# An antibody Fv meets an NrdH-like glutaredoxin

We begin with an antibody Fv whose loops sit against a mostly helical face of an NrdH-like glutaredoxin from unclassified Caudoviricetes.

Our starting design: VH: QITLKESGPTLVKPTQTLTLTCTFSGFSVSSPNLLVSWIRQPPGKALEWLALIRGKDKTFNNPSLKSRLTVTKDTSKNQVVLTMTNMDPVDTATYYCARIEAPPGLAYWGQGTLVTVSS VL: DIQMTQSPSSLSTSVGDRVTITCRASQGISDYLAWYQQKPGKAPKLLIYEASSLLSGVASRFSGSGSGTDFTFTISSLQPEDVATYFCQQDYGVPETFGQGTKLEIK

Its target: MATLTVHTKSLAHCPQCDMTIKTALREGLAVDERPGIDTPEREAELVVFKTEHNLAAAPIVEARDDFGRVVDRWAGFRPDKIKEHAA

A model of the two together, with the target as the first chain:
């Protein structure tokens, strides 16, 4: 079963985070929600997403295979990506 | 097979708090895949979404109802619970709980419970 | 919130006629649109999901089409048992929202 790790904002409202998680659950994917990507505690992690993957907008999503390996990454609400990994 | 059943009072006086339960069979409300909506329909009118609970404890309320709504779950009874404060006659409606899934396109609605708000 | 505008509000037509009902979303919702049938005193019954996918066990005279903002529901040949209210629902955003419904009657 594929899993989406969804890095969400905690300091501000994130409509695209909400849409992403709802859609993933509706498509039958497991969701591992990791809040607080916008907090000081996770700043270094966000910098890695920005510099290494060019991902700078919430939610940041990592699709994982059955071995926990990241097989895709994106930012924002991408229902096309969600459906791709649900198949 | 998944079934849902709404239960609670059928008559509530204005200003009182309504508590409704949605009892599941064939699905655990402890599941990380929990995705349940509360929806109401005033007599002869359109359906109105009230709230959603997903995953462990994340809830979303219809902003037009502000803080009147609380959604919780009771894992020991396998229930999702809706609480709505300060009831008014305009809140008279049939209340549904529902689980709607994309492929294979299954939809699981309870049969609904009519709640009348009257003096 | 994503508003769903459904047309017409009511429709009276004859057995055997083609029925067309439309829904328009206030913003793009991809294909996350469902069509329901509701008879008096009953919970809604899902007919079509993801805009055009017919739920198993639903008669083939029912169909849906569209993507983005404009969606159409069709009954190819109206039958007496199809008298009901029909409505659309978007499942793209939070909250989910519904069209106001189309009451279908036979002349």
């Amino acid at each position: 079963m594929a899993t989406l790790t969804v890095h969400t904002k905690s300091l501000a409202h994130c409509p695209q985070c909400d849409m992403t998680i709802k859609t993933a659950l509706r498509e039958g994917l497991a969701v591992d929600e990791r809040p607080g990507i916008d907090t000081p505690e996770r700043e270094a992690e966000l910098v890695v997403f920005k510099t290494e993957h060019n991902l700078a907008a919430a939610p940041i999503v990592e699709a994982r295979d059955d071995f926990g390996r990241v097989v895709d990454r994106w930012a924002g609400f991408r229902p096309d990506k969600i459906k791709e990994h649900a198949a | 097979q998944i079934t849902l059943k709404e239960s609670g009072p059928t008559l509530v006086k204005p200003t009182q708090t309504l508590t409704l339960t949605c009892t599941f069979s064939g699905f655990s409300v402890s599941s990380p895949n929990l995705l349940v909506s509360w929806i109401r329909q005033p007599p002869g009118k359109a359906l109105e979404w009230l709230a959603l609970i997903r995953g462990k404890d994340k809830t979303f309320n219809n902003p037009s109802l502000k803080s009147r709504l609380t959604v919780t779950k009771d894992t020991s009874k396998n229930q999702v619970v809706l609480t709505m404060t300060n009831m008014d006659p305009v809140d008279t409606a049939t209340y549904y709980c529902a689980r709607i899934e994309a492929p294979p396109g299954l939809a699981y609605w309870g049969q609904g419970t009519l709640v009348t708000v009257s003096s | 919130d994503i508003q769903m505008t459904q047309s017409p509000s009511s429709l009276s037509t004859s057995v055997g006629d083609r029925v067309t009902i439309t829904c328009r979303a206030s913003q793009g919702i991809s294909d996350y649109l469902a069509w329901y049938q509701q008879k008096p005193g009953k919970a809604p019954k899902l007919l079509i999901y993801e805009a055009s996918s017919l739920l198993s066990g639903v008669a083939s005279r029912f169909s849906g089409s569209g993507s983005g903002t404009d969606f159409t529901f069709t009954i190819s040949s109206l039958q007496p048992e199809d008298v009901a209210t029909y409505f659309c629902q978007q499942d793209y955003g939070v909250p989910e929202t519904f069209g106001q419904g189309t009451k279908l009657e036979i002349k």

Every structure and binding outcome here is a computer prediction, with nothing measured. Binder residues carry H: or L: for the heavy or light chain, target residues carry no prefix, and numbering is sequential along each chain.

In the middle, L:Asp91 forms salt bridges with Lys22 and Arg26, and L:Glu96 with Arg26. On one side, H:Leu35 and H:Arg54 cover Leu25. On the other, L:Asp31 pairs with Lys83. Each step mutates the best design so far.

## The flanks, from Pro79 to Asp18

Step 1 is H:P104K/L:Y32F. The proline, in CDR-H3, has no stable target contact, while the tyrosine, in CDR-L1, rests on Thr23, Pro79 and Lys83. The predicted classification is strongly affinity-enhancing, and we carry both forward. H:Lys104 only grazes Arg26, and L:Phe32 keeps the tyrosine's partners. These contacts don't explain the gain, and we can't credit either mutation alone.

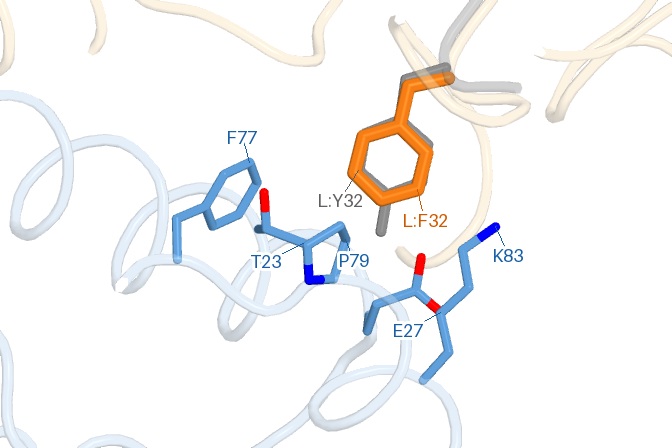
L:Y32F, with the old side chain gray, the new one orange, and the target's Thr23, Pro79, Lys83 and neighbors blue. Here and below, any dashes link polar atoms that lie close in one sampled model; the text follows the consensus of the predictions, so the two can differ.

Step 2 is H:F60R, in CDR-H2, where the ring lies against Asp18, Ile21 and Lys22. The short version: likely worse binding. Arginine forms a salt bridge with Asp18 but leaves the other partners, and H:Leu52 comes off Lys22. Perhaps an exposed charge pair can't repay the disturbed packing.

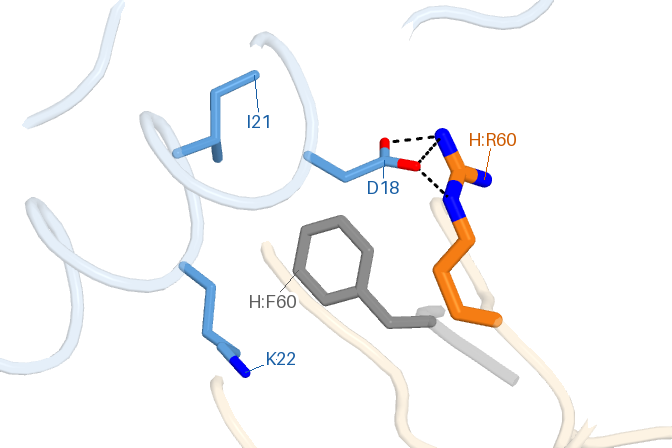
H:F60R beside the target's Asp18, Ile21 and Lys22.

Step 3, H:L35F/L:V94G, changes a CDR-H1 leucine touching Leu25 and a CDR-L3 valine touching Lys22. Under this pair, predicted affinity moves sharply downward. No reliable bound arrangement emerges. The ring may crowd its site, or glycine may loosen its loop.

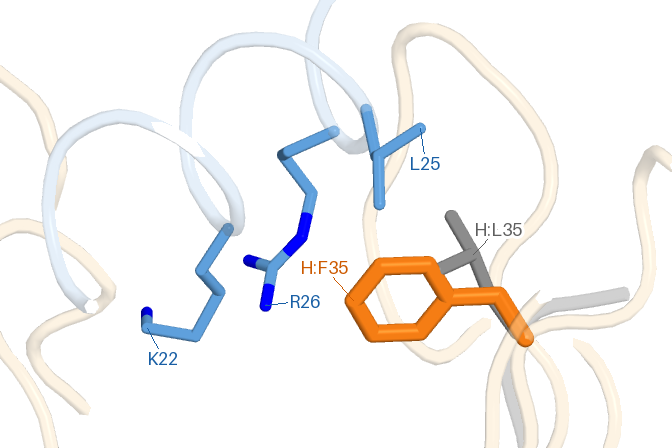
H:L35F, overlaid on the earlier design's pose, with the target's Lys22, Leu25 and Arg26.

Step 4 is L:S30R/L:F32Y. The serine has no regular partner, and the phenylalanine meets Thr23, Pro79 and Lys83. This pair probably impairs binding. Arginine reaches Pro79 and tyrosine keeps the ring's contacts, but L:Glu96 loses a salt bridge to Lys22. Either mutation could be responsible.

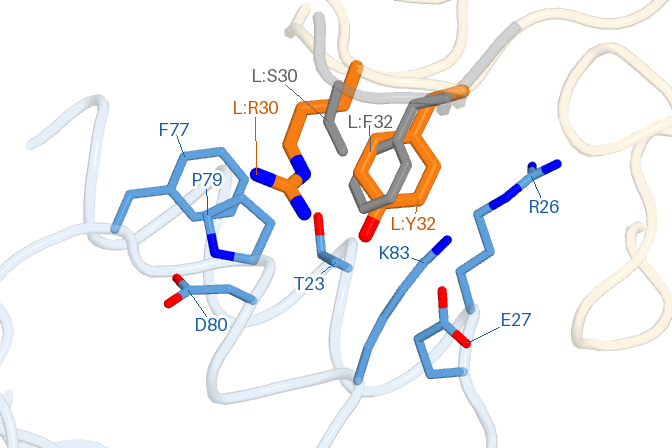
L:S30R/L:F32Y near the target's Thr23, Pro79 and Lys83.

## Around Leu25, Arg26 and Glu27

Step 5, H:L35Q/L:E50M, replaces the leucine on Leu25 and a CDR-L2 glutamate close to the similarly charged Glu27. Bottom line: much poorer predicted binding. The complex is too uncertain to show contacts. Any relief of charge repulsion may be outweighed by putting a polar group against Leu25, though we can't separate the two.

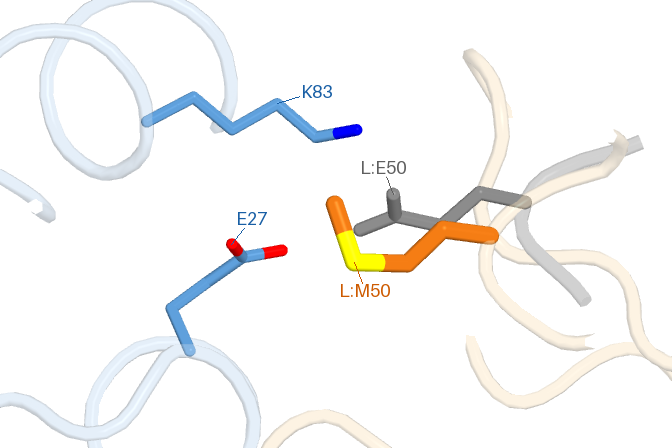
L:E50M with the target's Glu27 and Lys83.

Step 6 is L:E96Y, at a CDR-L3 glutamate bridging Lys22 and Arg26. This mutant is classed as severely affinity-reducing in the prediction, with no trustworthy placement on the target. Presumably a bulky, neutral ring is a poor substitute for a carboxylate between positive charges.

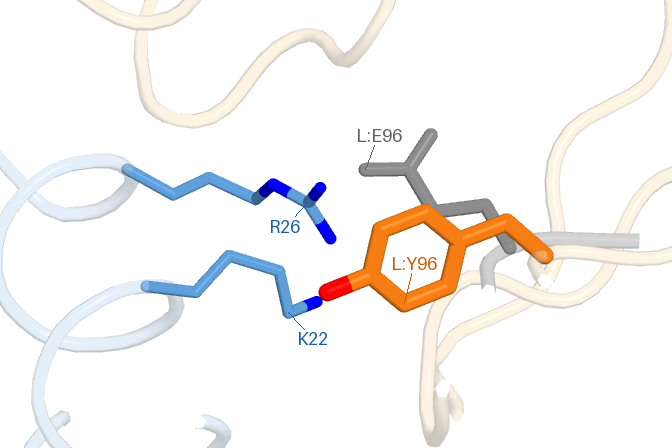
L:E96Y with the target's Lys22 and Arg26.

Step 7 takes us outward to H:K56Q, at a CDR-H2 lysine with no lasting target contact. In short, binding is likely better, so we keep it. Glutamine finds no steady partner either, and H:Arg54 leaves Ile21. The contacts offer no explanation.

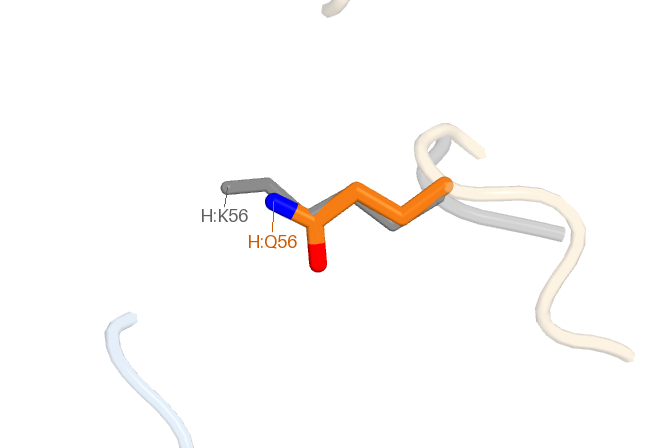
H:K56Q, with no target residue near enough to draw.

Step 8, H:L35V, changes only the leucine touching Leu25. Under this mutation, computed affinity falls steeply. Valine makes no consistent contact with the target. It is hydrophobic but shorter, so reach seems to matter. A need for leucine's particular shape and nonpolar character would also fit the phenylalanine and glutamine results.

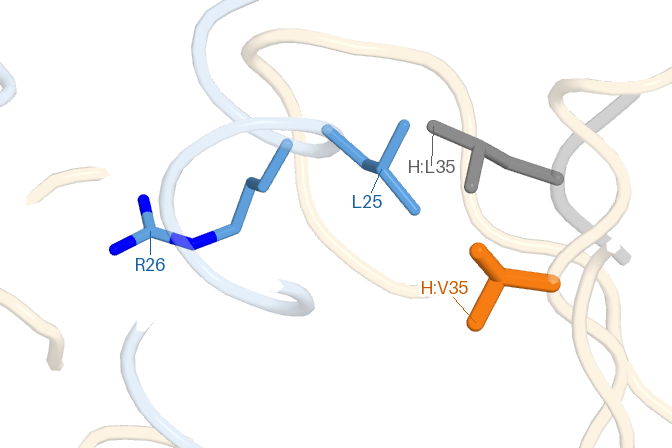
H:L35V beside the target's Leu25 and Arg26.

Step 9 is H:I100M/H:L106F, in CDR-H3. The isoleucine presses against Arg26, which the leucine only brushes. Together, the mutations probably weaken binding. Methionine still meets Arg26, while phenylalanine has no steady hold. Extra flexibility or bulk might unsettle the loop.

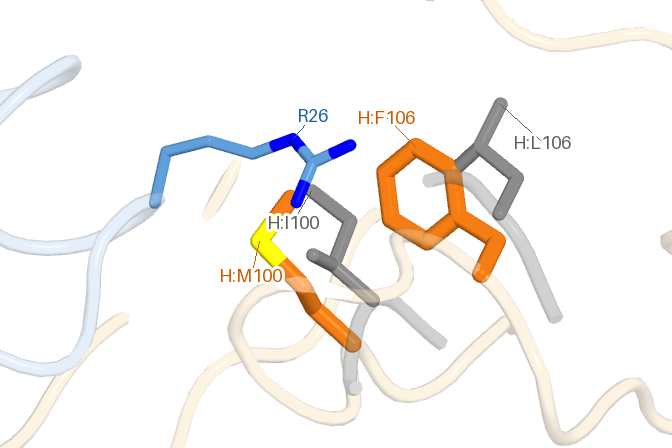
H:I100M/H:L106F around the target's Arg26.

## From Lys83 back to the central helix

Step 10 is L:D31W, at the CDR-L1 aspartate paired with Lys83. The bottom line is poorer expected binding. Tryptophan lies against Pro79 and Lys83, but the salt bridge goes, and L:Phe32 loses Lys83. This edge appears to value complementary charge over added surface.

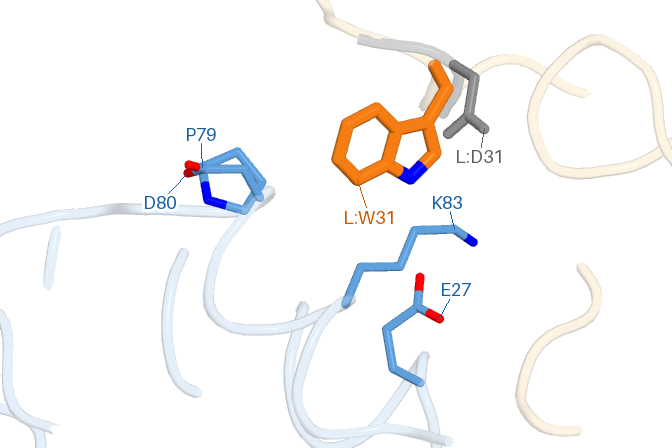
L:D31W near the target's Glu27, Pro79, Asp80 and Lys83.

Step 11, H:L52N, changes the CDR-H2 leucine resting on Lys22. Its predicted class is strongly affinity-reducing. Asparagine scarcely reaches the lysine, which gains a salt bridge to L:Asp91 but loses both its backbone hydrogen bond there and its bridge to L:Glu96. Leucine may position the lysine by supporting its hydrocarbon stem.

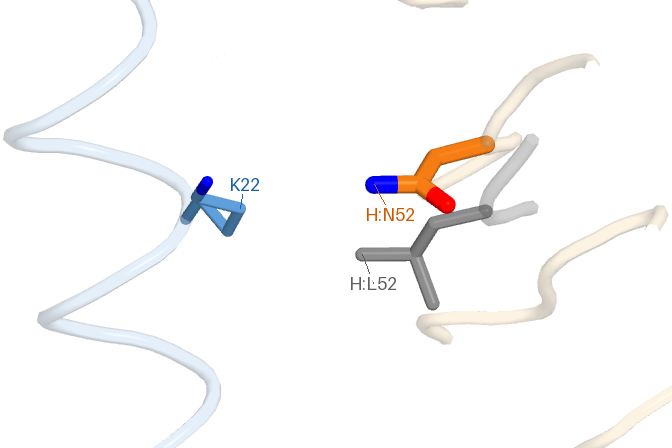
H:L52N beside the target's Lys22.

Step 12 is H:A102Y, at a CDR-H3 alanine tucked against Arg26. Put briefly: likely far worse binding. We get no dependable picture of the complex, but a space that suits a methyl group may have no room for a ring.

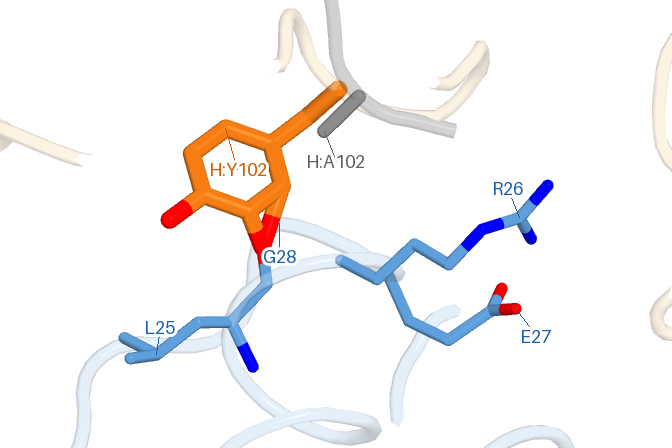
H:A102Y with the target's Leu25, Arg26, Glu27 and Gly28.

## Along CDR-L3

Step 13 is H:K58Y/L:G93A. The CDR-H2 lysine pairs with Glu33, and the glycine makes a backbone hydrogen bond to Lys22. With these mutations, modelled affinity moves far downward. Tyrosine touches Glu33 without the charge pairing, and alanine only skims Met19 and Lys22, without the hydrogen bond. Either loss could contribute.

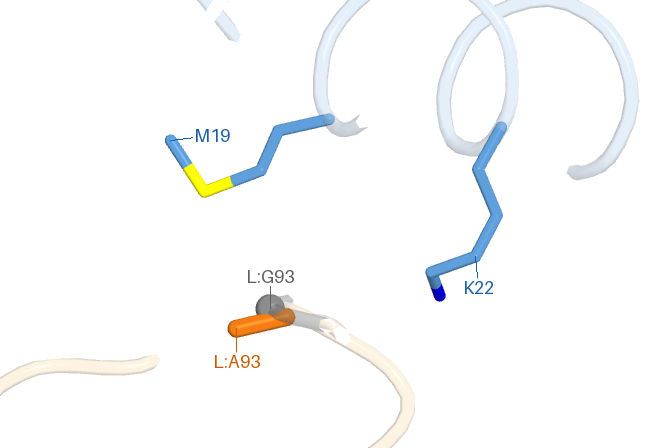
L:G93A beside the target's Met19 and Lys22.

Step 14, L:Q89E/L:G93Y, changes a glutamine in faint contact with Arg26 and that same glycine bonded to Lys22. This probably impairs binding. Glutamate finds no stable target partner, and tyrosine leans on Met19, again without the hydrogen bond. Glycine may favor the backbone shape that bond needs, although neither replacement comes alone.

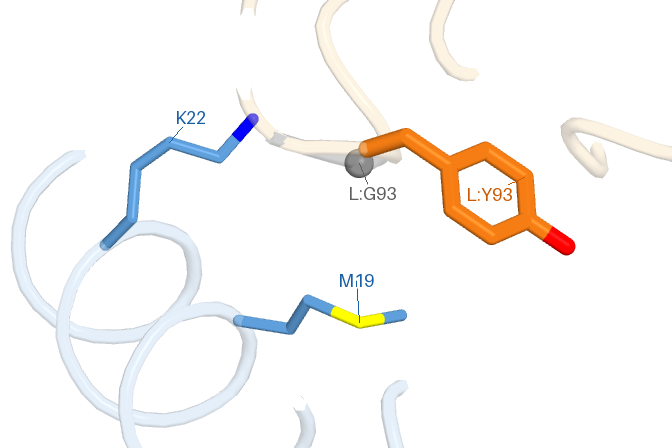
L:G93Y beside the target's Met19 and Lys22.

Step 15 is L:P95F, at a proline with no persistent target contact. Bottom line: improved predicted binding, and we keep it. Phenylalanine has no steady contact either. Elsewhere, L:Glu50 gains a salt bridge to Arg26, H:Leu35 meets Arg26 and H:Arg54 regains Ile21, while H:Lys58 loses Glu33 and H:Phe60 leaves Ile21 and Lys22. The benefit may be indirect, through a reseating of the loops.

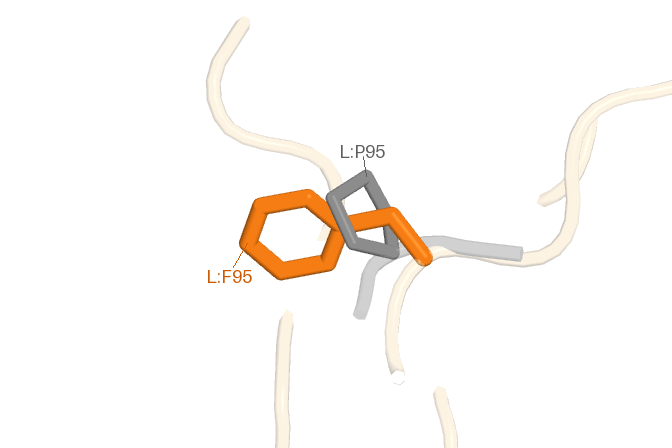
L:P95F, with no target residue near enough to draw.

## The whole interface

The overall best design carries H:K56Q/H:P104K/L:Y32F/L:P95F. It is predicted to bind far better than the start, with a confidently modelled interface.

Its sequence: VH: QITLKESGPTLVKPTQTLTLTCTFSGFSVSSPNLLVSWIRQPPGKALEWLALIRGQDKTFNNPSLKSRLTVTKDTSKNQVVLTMTNMDPVDTATYYCARIEAPKGLAYWGQGTLVTVSS VL: DIQMTQSPSSLSTSVGDRVTITCRASQGISDFLAWYQQKPGKAPKLLIYEASSLLSGVASRFSGSGSGTDFTFTISSLQPEDVATYFCQQDYGVFETFGQGTKLEIK

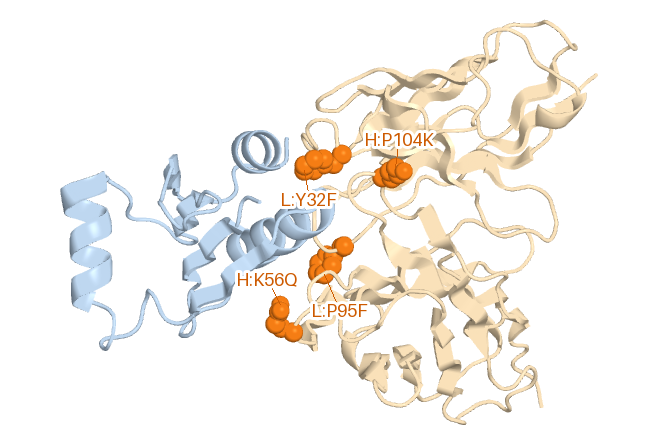
The final complex, with the target pale blue, the binder pale orange and the mutated side chains as orange spheres.

So what does this target want? The predictions favor acidic side chains facing its positive charges: L:Asp91 and L:Glu96 at the Lys22 and Arg26 patch, L:Asp31 at Lys83, and L:Glu50 between Arg26 and Lys83. Around these, they favor fitted nonpolar groups, with H:Leu35 on Leu25, H:Leu52 on Lys22, and the rings of H:Phe60 and L:Phe32 on the flanks. Small residues seem best at H:Ala102 and, less certainly, L:Gly93.

They argue against trading the acidic partners for aromatic rings, shortening H:Leu35, making H:Leu52 polar or crowding Arg26. The predicted gains come from steps that preserve the core chemistry and mostly change residues with little direct target contact.